Biochemist: The target is a DUF6932 family protein from Marinomonas, possibly a single domain of it, and the binder is a nanobody.

Target: MSQKETFEPLYNGGFHVKTLGQIKSELVDAFPLSQTRLILFNKFSLFLDHLINKLHVKPDTIWIDGSYTTVKENPADIDILVVFDKDSANAMSQNNQKDLKQLIANKGFSSLYSCDVYWVSKGDQEMMSYWRGWYGFDRKDNAKGIIKLTMEEPV

Starting nanobody: QVQLVESGGGLVQPGGSLRLSCAASGFTLSDYNMGWFRQDPGKEREFVAALRWIPPGTAYADSVKGRFTISRDNAKNTLYLQMNNPKPEDTAVYYCARSVGLFGYRSASDYDYWGQGTQVTVSS

A model of the two together, with the target as the first chain:
Amino acid sequence: MSQKETFEPLYNGGFHVKTLGQIKSELVDAFPLSQTRLILFNKFSLFLDHLINKLHVKPDTIWIDGSYTTVKENPADIDILVVFDKDSANAMSQNNQKDLKQLIANKGFSSLYSCDVYWVSKGDQEMMSYWRGWYGFDRKDNAKGIIKLTMEEPV
Amino acid sequence: QVQLVESGGGLVQPGGSLRLSCAASGFTLSDYNMGWFRQDPGKEREFVAALRWIPPGTAYADSVKGRFTISRDNAKNTLYLQMNNPKPEDTAVYYCARSVGLFGYRSASDYDYWGQGTQVTVSS
């Protein structure tokens, strides 16, 4: 028996743009027996509120991956990539940048929100390609869909 | 008043080692991204290494990876660059720098305070 399992992805390869409502419907409501998915979604919503409304980090986009985007019944956390624009991000107040630094140093996003958070500048095409490769394939190198969060409402 | 003072430059043989220091005053080193840059006469400043916060860790130019090590001593508020196995192409004036903010570390424009520089000459 393998020591580790690869769970089937919920989405085919490529990016899948989703609102919070769509994420709740497709990753929470579709798993009515899950013991973790609703709790993780609520924590993710609090993470977004903290990041955007308290710290005023204005991400260019957020990618969601990991076992949360698979058929796994009870994922333990949500894997998140925050794509930022460095000029916009450095316009944050010095106090908010200091608070963000402390959260990162203390693994605060993991401890408070069960979110494994990674960061990349949108202007860094090599690292963007790296994360697309890392998130866009499962452990067996099969193509796997990546959720790209949109905060904008559909037209 | 923010000041950065580099020291430790000089003549070194290829394959030897040299340690550069950057004494900081007027701010706490660990509150910023900190970088080392180098410059040949008539050229733009070139990125060498950084201690960064977003994402946290170290970064190196490809030309120095595995040979140079950036570090800091928080008690002395001092940044270091350990230069192992230097090559003649490492000959330059080396500058330490403090970042504008916590985002960005590779470009000279990411930094708003600079030291005076220290000359490193690698010859055989």

How does it sit?

Structural biologist: Every structure and binding outcome here is a prediction, with no measured affinity behind it. Numbering is sequential, not by an antibody scheme.

The nanobody covers a patch of helices and strands. From CDR1, Ser30 and Asp31 meet target Lys101 through a backbone hydrogen bond and a salt bridge, respectively. CDR2's Trp53, Ile54 and Pro56 cover a largely hydrophobic surface including target Phe84, Ile104 and Trp119. In CDR3, Leu102 and Phe103 pack against the target and make backbone hydrogen bonds to its Asn90, while Asp110 pairs with its Lys86.

Biochemist: What happens with p.Ser30Met and p.Ile54Val?

Structural biologist: The mutant ranks higher and becomes the parent sequence. Met30 loses the hydrogen bond and only grazes target Lys101. The shorter Val54 keeps target Phe84 and Trp119 but lets go of Leu100 and Ile104. These losses don't explain the gain, and neither substitution can be credited alone.

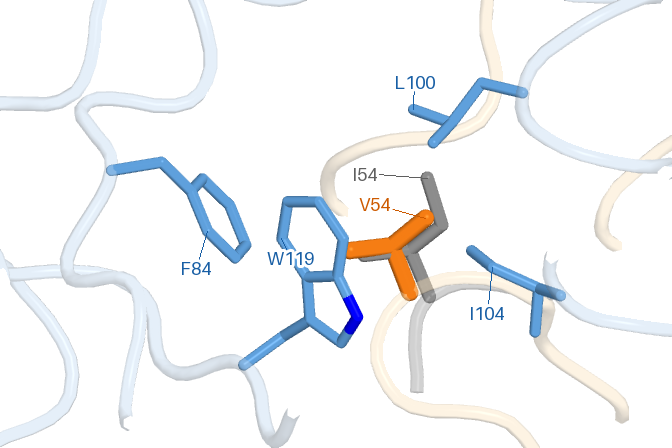
p.Ile54Val near target Phe84, Leu100, Ile104 and Trp119, with the old side chain gray, the new one orange and target residues blue. Dashes in these pictures mark polar contacts in a single prediction; the text counts only contacts that most of the models share.

Biochemist: And p.Trp53Phe with p.Gly104Val?

Structural biologist: It ranks far lower, with no reliable pose. Trp53 lay against target Lys101 and Ala105, and Gly104 brushed target Lys86. A smaller ring or a stiffer CDR3 could be responsible.

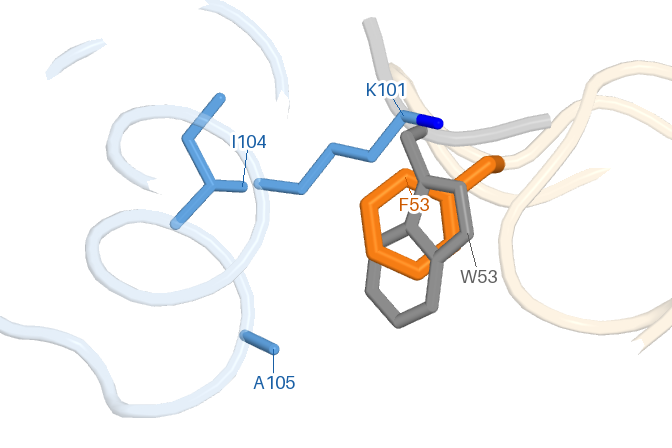
p.Trp53Phe near target Lys101, Ile104 and Ala105.

Biochemist: What about p.Gly101Pro and p.Phe103Asn?

Structural biologist: That is a much poorer predicted binder, and its placement is uncertain. Gly101 skimmed target Asn90 and Gln97, while Phe103 nestled among target Phe84, Ala89, Met92, Leu100 and Trp119. A polar amide probably suits that greasy site badly, and proline may distort the loop.

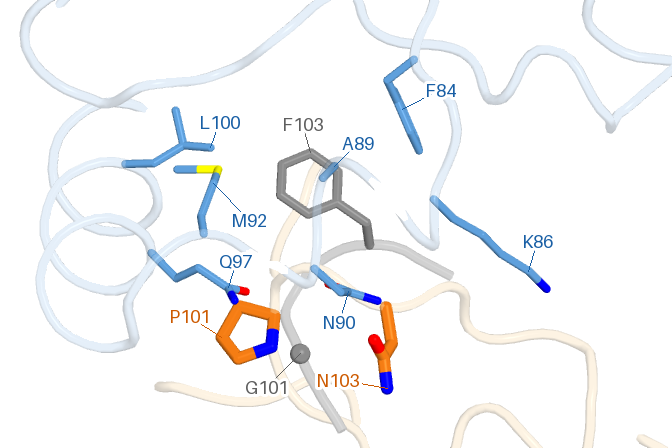
p.Phe103Asn and p.Gly101Pro, laid onto the parent's pose, near target Phe84, Asn90 and Leu100.

Biochemist: How do p.Gly101Leu and p.Leu102Ser fare?

Structural biologist: They underperform badly in silico, giving no dependable complex. Leu102 packed against target Gln97 and Lys101, and serine offers little nonpolar surface to replace it. Leucine at binder position 101 might also crowd target Asn90.

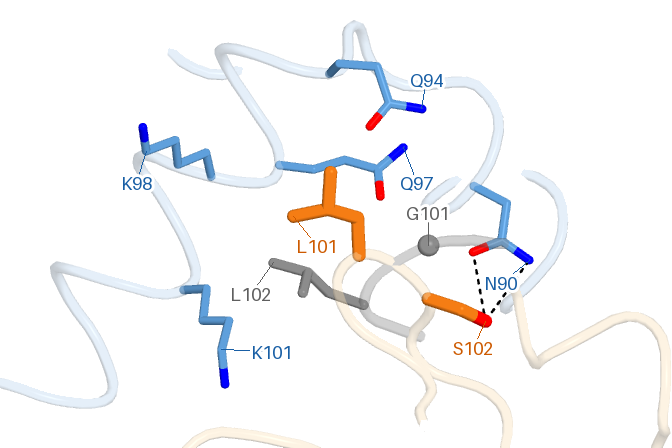
p.Leu102Ser and p.Gly101Leu near target Asn90, Gln97 and Lys101.

Biochemist: And p.Trp53Phe by itself?

Structural biologist: In this parent sequence it is predicted to be strongly deleterious. Phe53 keeps target Lys101 but loses Ala105, and the binder's Phe103 slips off target Met92. The smaller ring may shift the fit, though those changes seem modest for such a drop.

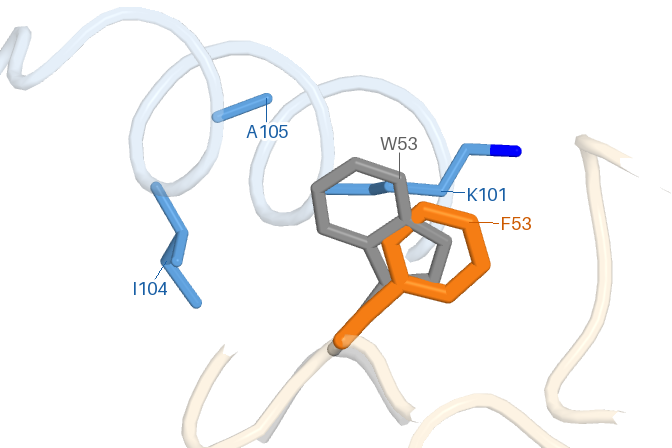
p.Trp53Phe beside target Lys101, Ile104 and Ala105.

Biochemist: What do p.Pro56Lys and p.Asp110Glu do?

Structural biologist: The mutant ranks much lower. Pro56 rested on target Ile104, whereas Lys56 merely brushes target Ala105. Glu110 keeps the salt bridge to target Lys86 and adds packing. Elsewhere, target Glu126 pairs with binder Lys65 but comes close to the like-charged binder Asp62. Lost proline packing or that repulsion may contribute.

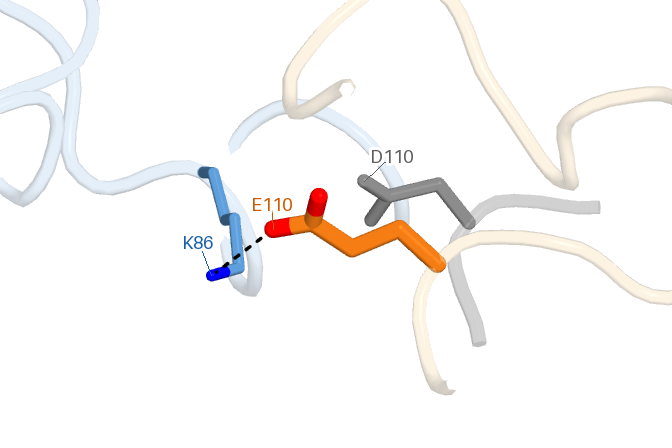
p.Asp110Glu near target Lys86.

Biochemist: How about p.Asp31Ala with p.Ser107Lys?

Structural biologist: It is a far poorer predicted binder, without a trustworthy pose. Alanine removes the carboxylate that paired with target Lys101. Ser107 lay at the edge of target Lys86, where another lysine could be repelled. Either might matter.

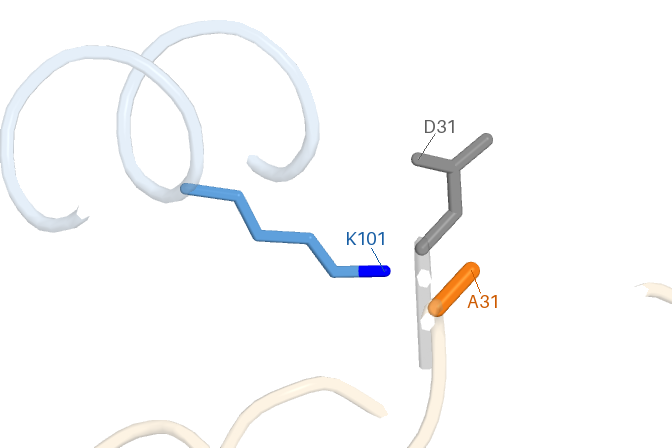
p.Asp31Ala near target Lys101.

Biochemist: And p.Val54Met with p.Phe103Tyr?

Structural biologist: This pair underperforms heavily in silico, and docking is uncertain. Both original residues touched target Phe84 and Trp119. A longer chain and an added hydroxyl may overfill that shared site or bury a polar group.

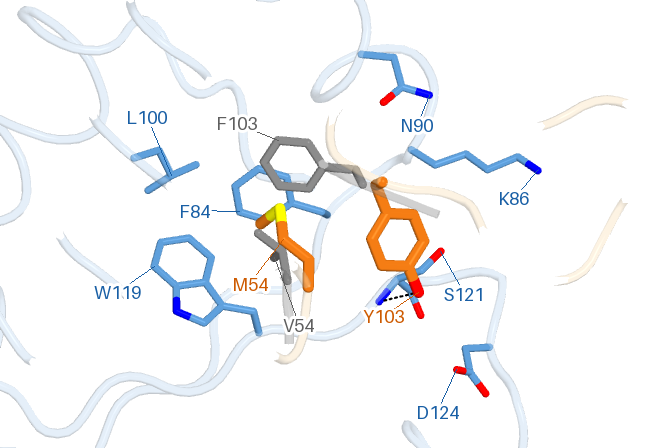
p.Phe103Tyr and p.Val54Met near target Phe84, Leu100 and Trp119.

Biochemist: What comes of p.Leu102Ile?

Structural biologist: It is predicted to be neutral, so the parent sequence stays. Ile102 retains the backbone hydrogen bonds to target Asn90 and Gln97, and trades packing on target Lys101 for Leu100. Either isomer seems to supply suitable nonpolar bulk.

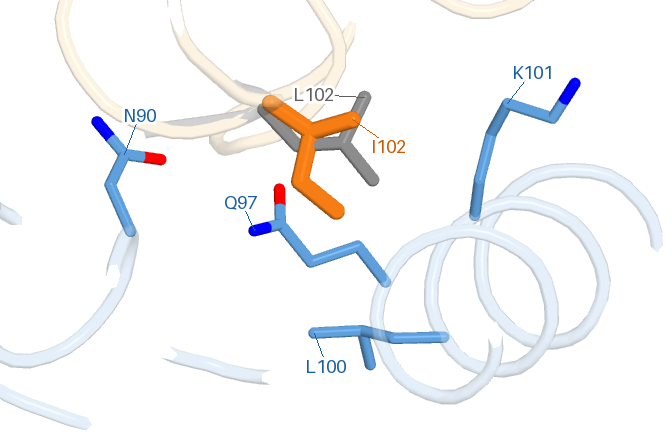
p.Leu102Ile near target Asn90, Gln97, Leu100 and Lys101.

Biochemist: And p.Asp31Glu?

Structural biologist: It ranks far lower, with no convincing pose. Glutamate keeps the charge that met target Lys101 but reaches farther, which suggests that geometry matters here and charge alone is insufficient.

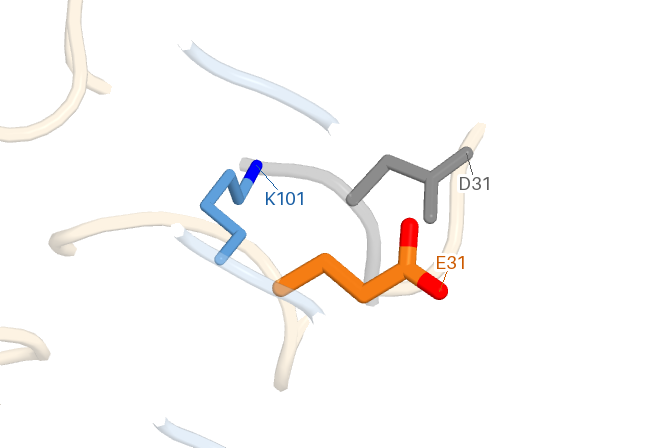
p.Asp31Glu near target Lys101.

Biochemist: What about p.Gly101Asn and p.Phe103Val?

Structural biologist: The mutant outperforms the parent sequence in silico and replaces it. Asn101 packs on target Asn90, which glycine only skimmed. Val103 gives up target Met92, Leu100 and Trp119 but keeps Phe84, Lys86, Ala89 and the backbone hydrogen bond to Asn90. Binder Asp31 exchanges its salt bridge for a backbone hydrogen bond to target Lys101 and picks up target Lys98, while Trp53 gains target Ile104. A compact hydrophobe may let the loops settle differently, but the two substitutions cannot be separated.

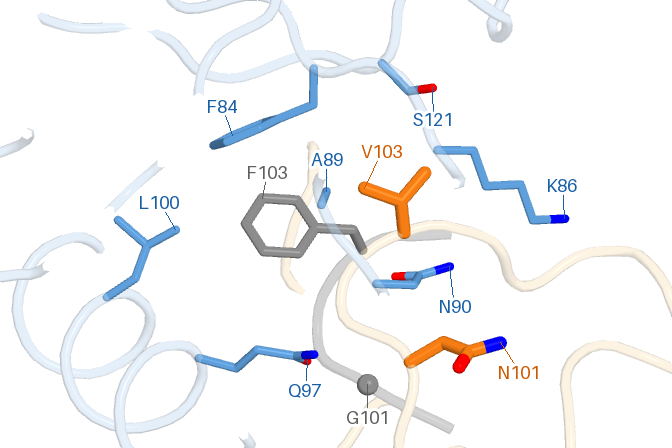
p.Phe103Val and p.Gly101Asn near target Phe84, Lys86, Ala89 and Asn90.

Biochemist: How do p.Pro55Leu and p.Leu102Ile fare?

Structural biologist: Together they are predicted to be highly deleterious, leaving the pose unresolved. Pro55 only grazed target Trp119, Asp124 and Met127, so its role may be to shape CDR2. Leu102 packed on target Gln97, Leu100 and Lys101.

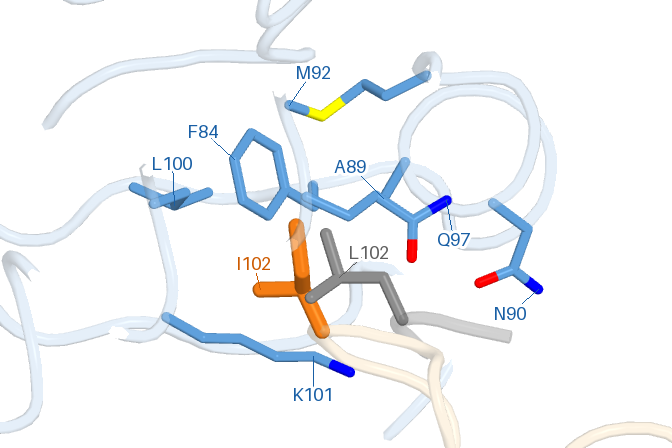
p.Leu102Ile near target Gln97, Leu100 and Lys101.

Biochemist: And p.Leu102Ile alone in this parent sequence?

Structural biologist: It ranks about level and is not kept. Ile102 preserves leucine's contacts and adds target Ala89, while binder Asp31 loses target Lys98. That points to p.Pro55Leu as the likely problem in the previous mutant.

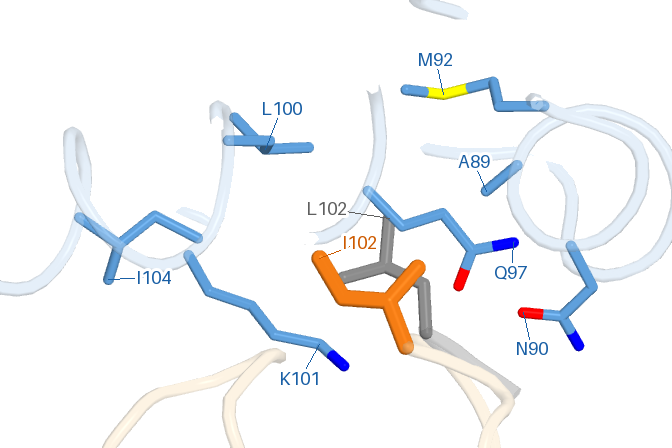
p.Leu102Ile beside target Ala89, Gln97, Leu100 and Lys101.

Biochemist: What happens with p.Val103Thr and p.Asp110Val?

Structural biologist: That is a much poorer predicted binder, with no credible placement. Threonine brings a hydroxyl to where Val103 met target Phe84 and Ala89, and Val110 cannot form the salt bridge with target Lys86. Both are plausible costs.

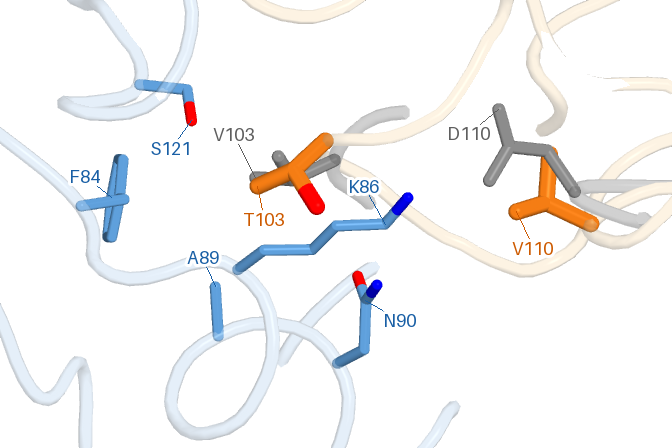
p.Val103Thr and p.Asp110Val, laid onto the parent's pose, near target Phe84, Lys86 and Ala89.

Biochemist: And p.Gly104Met?

Structural biologist: It ranks far lower and lacks a reliable pose. Gly104 made only glancing contact with target Lys86, so lost packing is an unlikely cause. The loop may need glycine's flexibility, or have no room for a side chain.

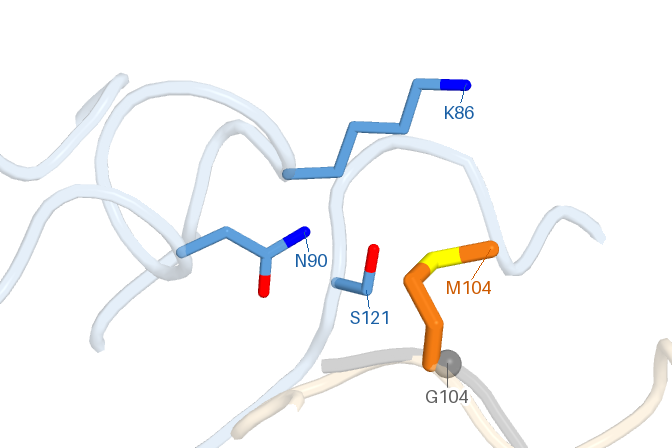
p.Gly104Met near target Lys86, Asn90 and Ser121.

Biochemist: What does p.Val103Thr do on its own?

Structural biologist: It underperforms sharply in silico, again without a settled pose. Threonine nearly matches valine's shape, so polarity beside target Phe84 and Ala89 is the likely cost. Since this substitution alone is enough, the effect of p.Asp110Val remains unknown.

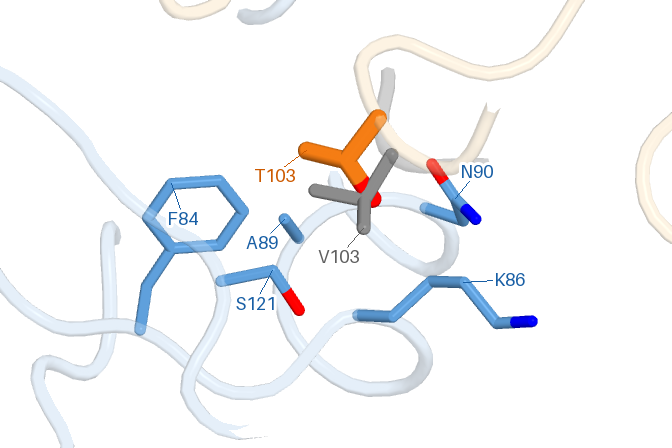
p.Val103Thr near target Phe84, Lys86 and Ala89.

Biochemist: How about p.Pro55Leu with p.Val103Ser?

Structural biologist: The pair is predicted to be strongly deleterious, and no dependable complex emerges. Serine is smaller and more polar than the valine that packed on target Phe84, and losing Pro55 is already suspect.

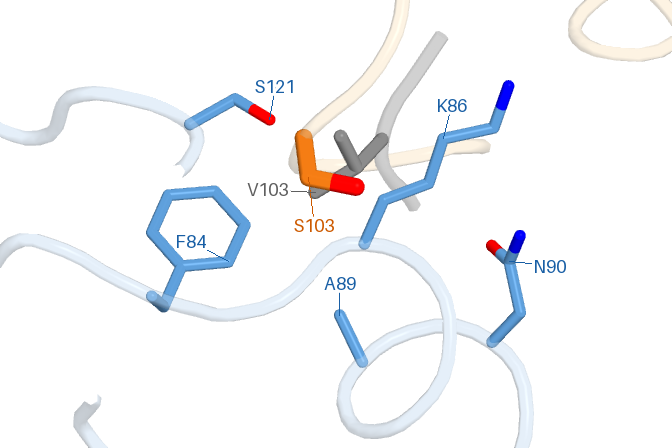
p.Val103Ser near target Phe84, Lys86 and Ala89.

Biochemist: And p.Trp53Phe in the current parent sequence?

Structural biologist: Here it ranks higher and is kept. Phe53 holds target Lys101 and Ala105 but releases Ile104. Binder Val100 moves its backbone hydrogen bond from target Gln94 to Lys101, and Asp31 loses target Lys98. This substitution ranked far lower before p.Gly101Asn and p.Phe103Val, so the preferred ring apparently depends on CDR3.

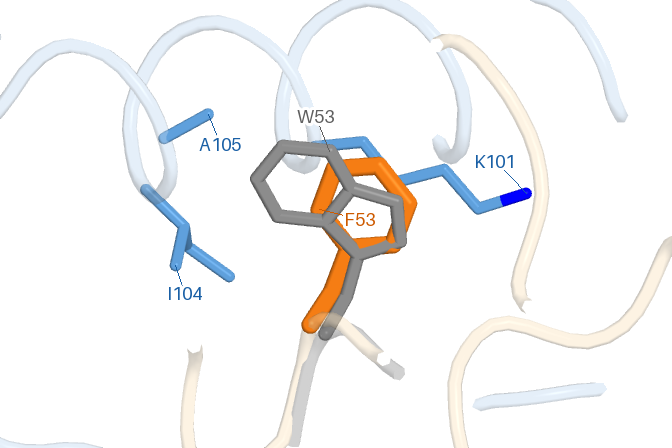
p.Trp53Phe with target Lys101, Ile104 and Ala105.

Biochemist: Which design is best overall?

Structural biologist: That last mutant, carrying p.Ser30Met, p.Trp53Phe, p.Ile54Val, p.Gly101Asn and p.Phe103Val. It ranks far above the start, and its interface is predicted with confidence.

Final nanobody: QVQLVESGGGLVQPGGSLRLSCAASGFTLMDYNMGWFRQDPGKEREFVAALRFVPPGTAYADSVKGRFTISRDNAKNTLYLQMNNPKPEDTAVYYCARSVNLVGYRSASDYDYWGQGTQVTVSS

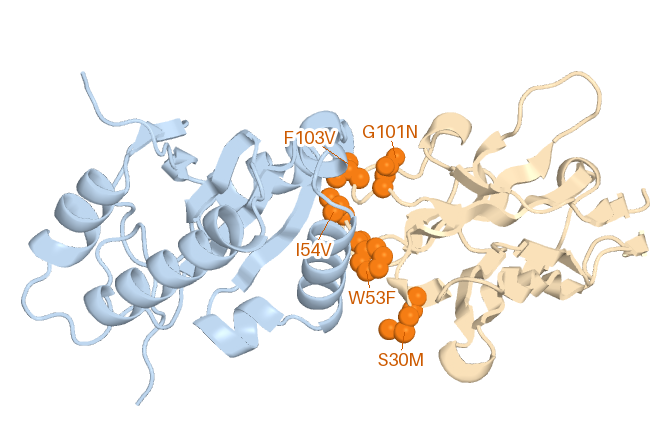
The final complex, with the target pale blue, the binder pale orange and side chains that differ from the start as orange spheres.

Biochemist: So what does this target want from a binder?

Structural biologist: The predictions favor nonpolar cover for target Phe84, Ile104 and Trp119, supplied by binder Val54, Pro56 and Val103. Binder position 102 takes leucine or isoleucine, with backbone hydrogen bonds to target Asn90 and Gln97, and Asn101 packs alongside on target Asn90. Target Lys101 is met by Asp31, the Val100 backbone and an aromatic ring at 53, where phenylalanine is preferred only with the revised CDR3. Target Lys86 pairs with Asp110, although that residue was never changed alone.

They argue against polar side chains at binder position 103, lengthening Asp31, replacing Gly104 with something bulky and, less directly, losing Pro55. Extra contacts alone are a poor guide, since the higher-ranking mutants all gave some up as a side chain became smaller.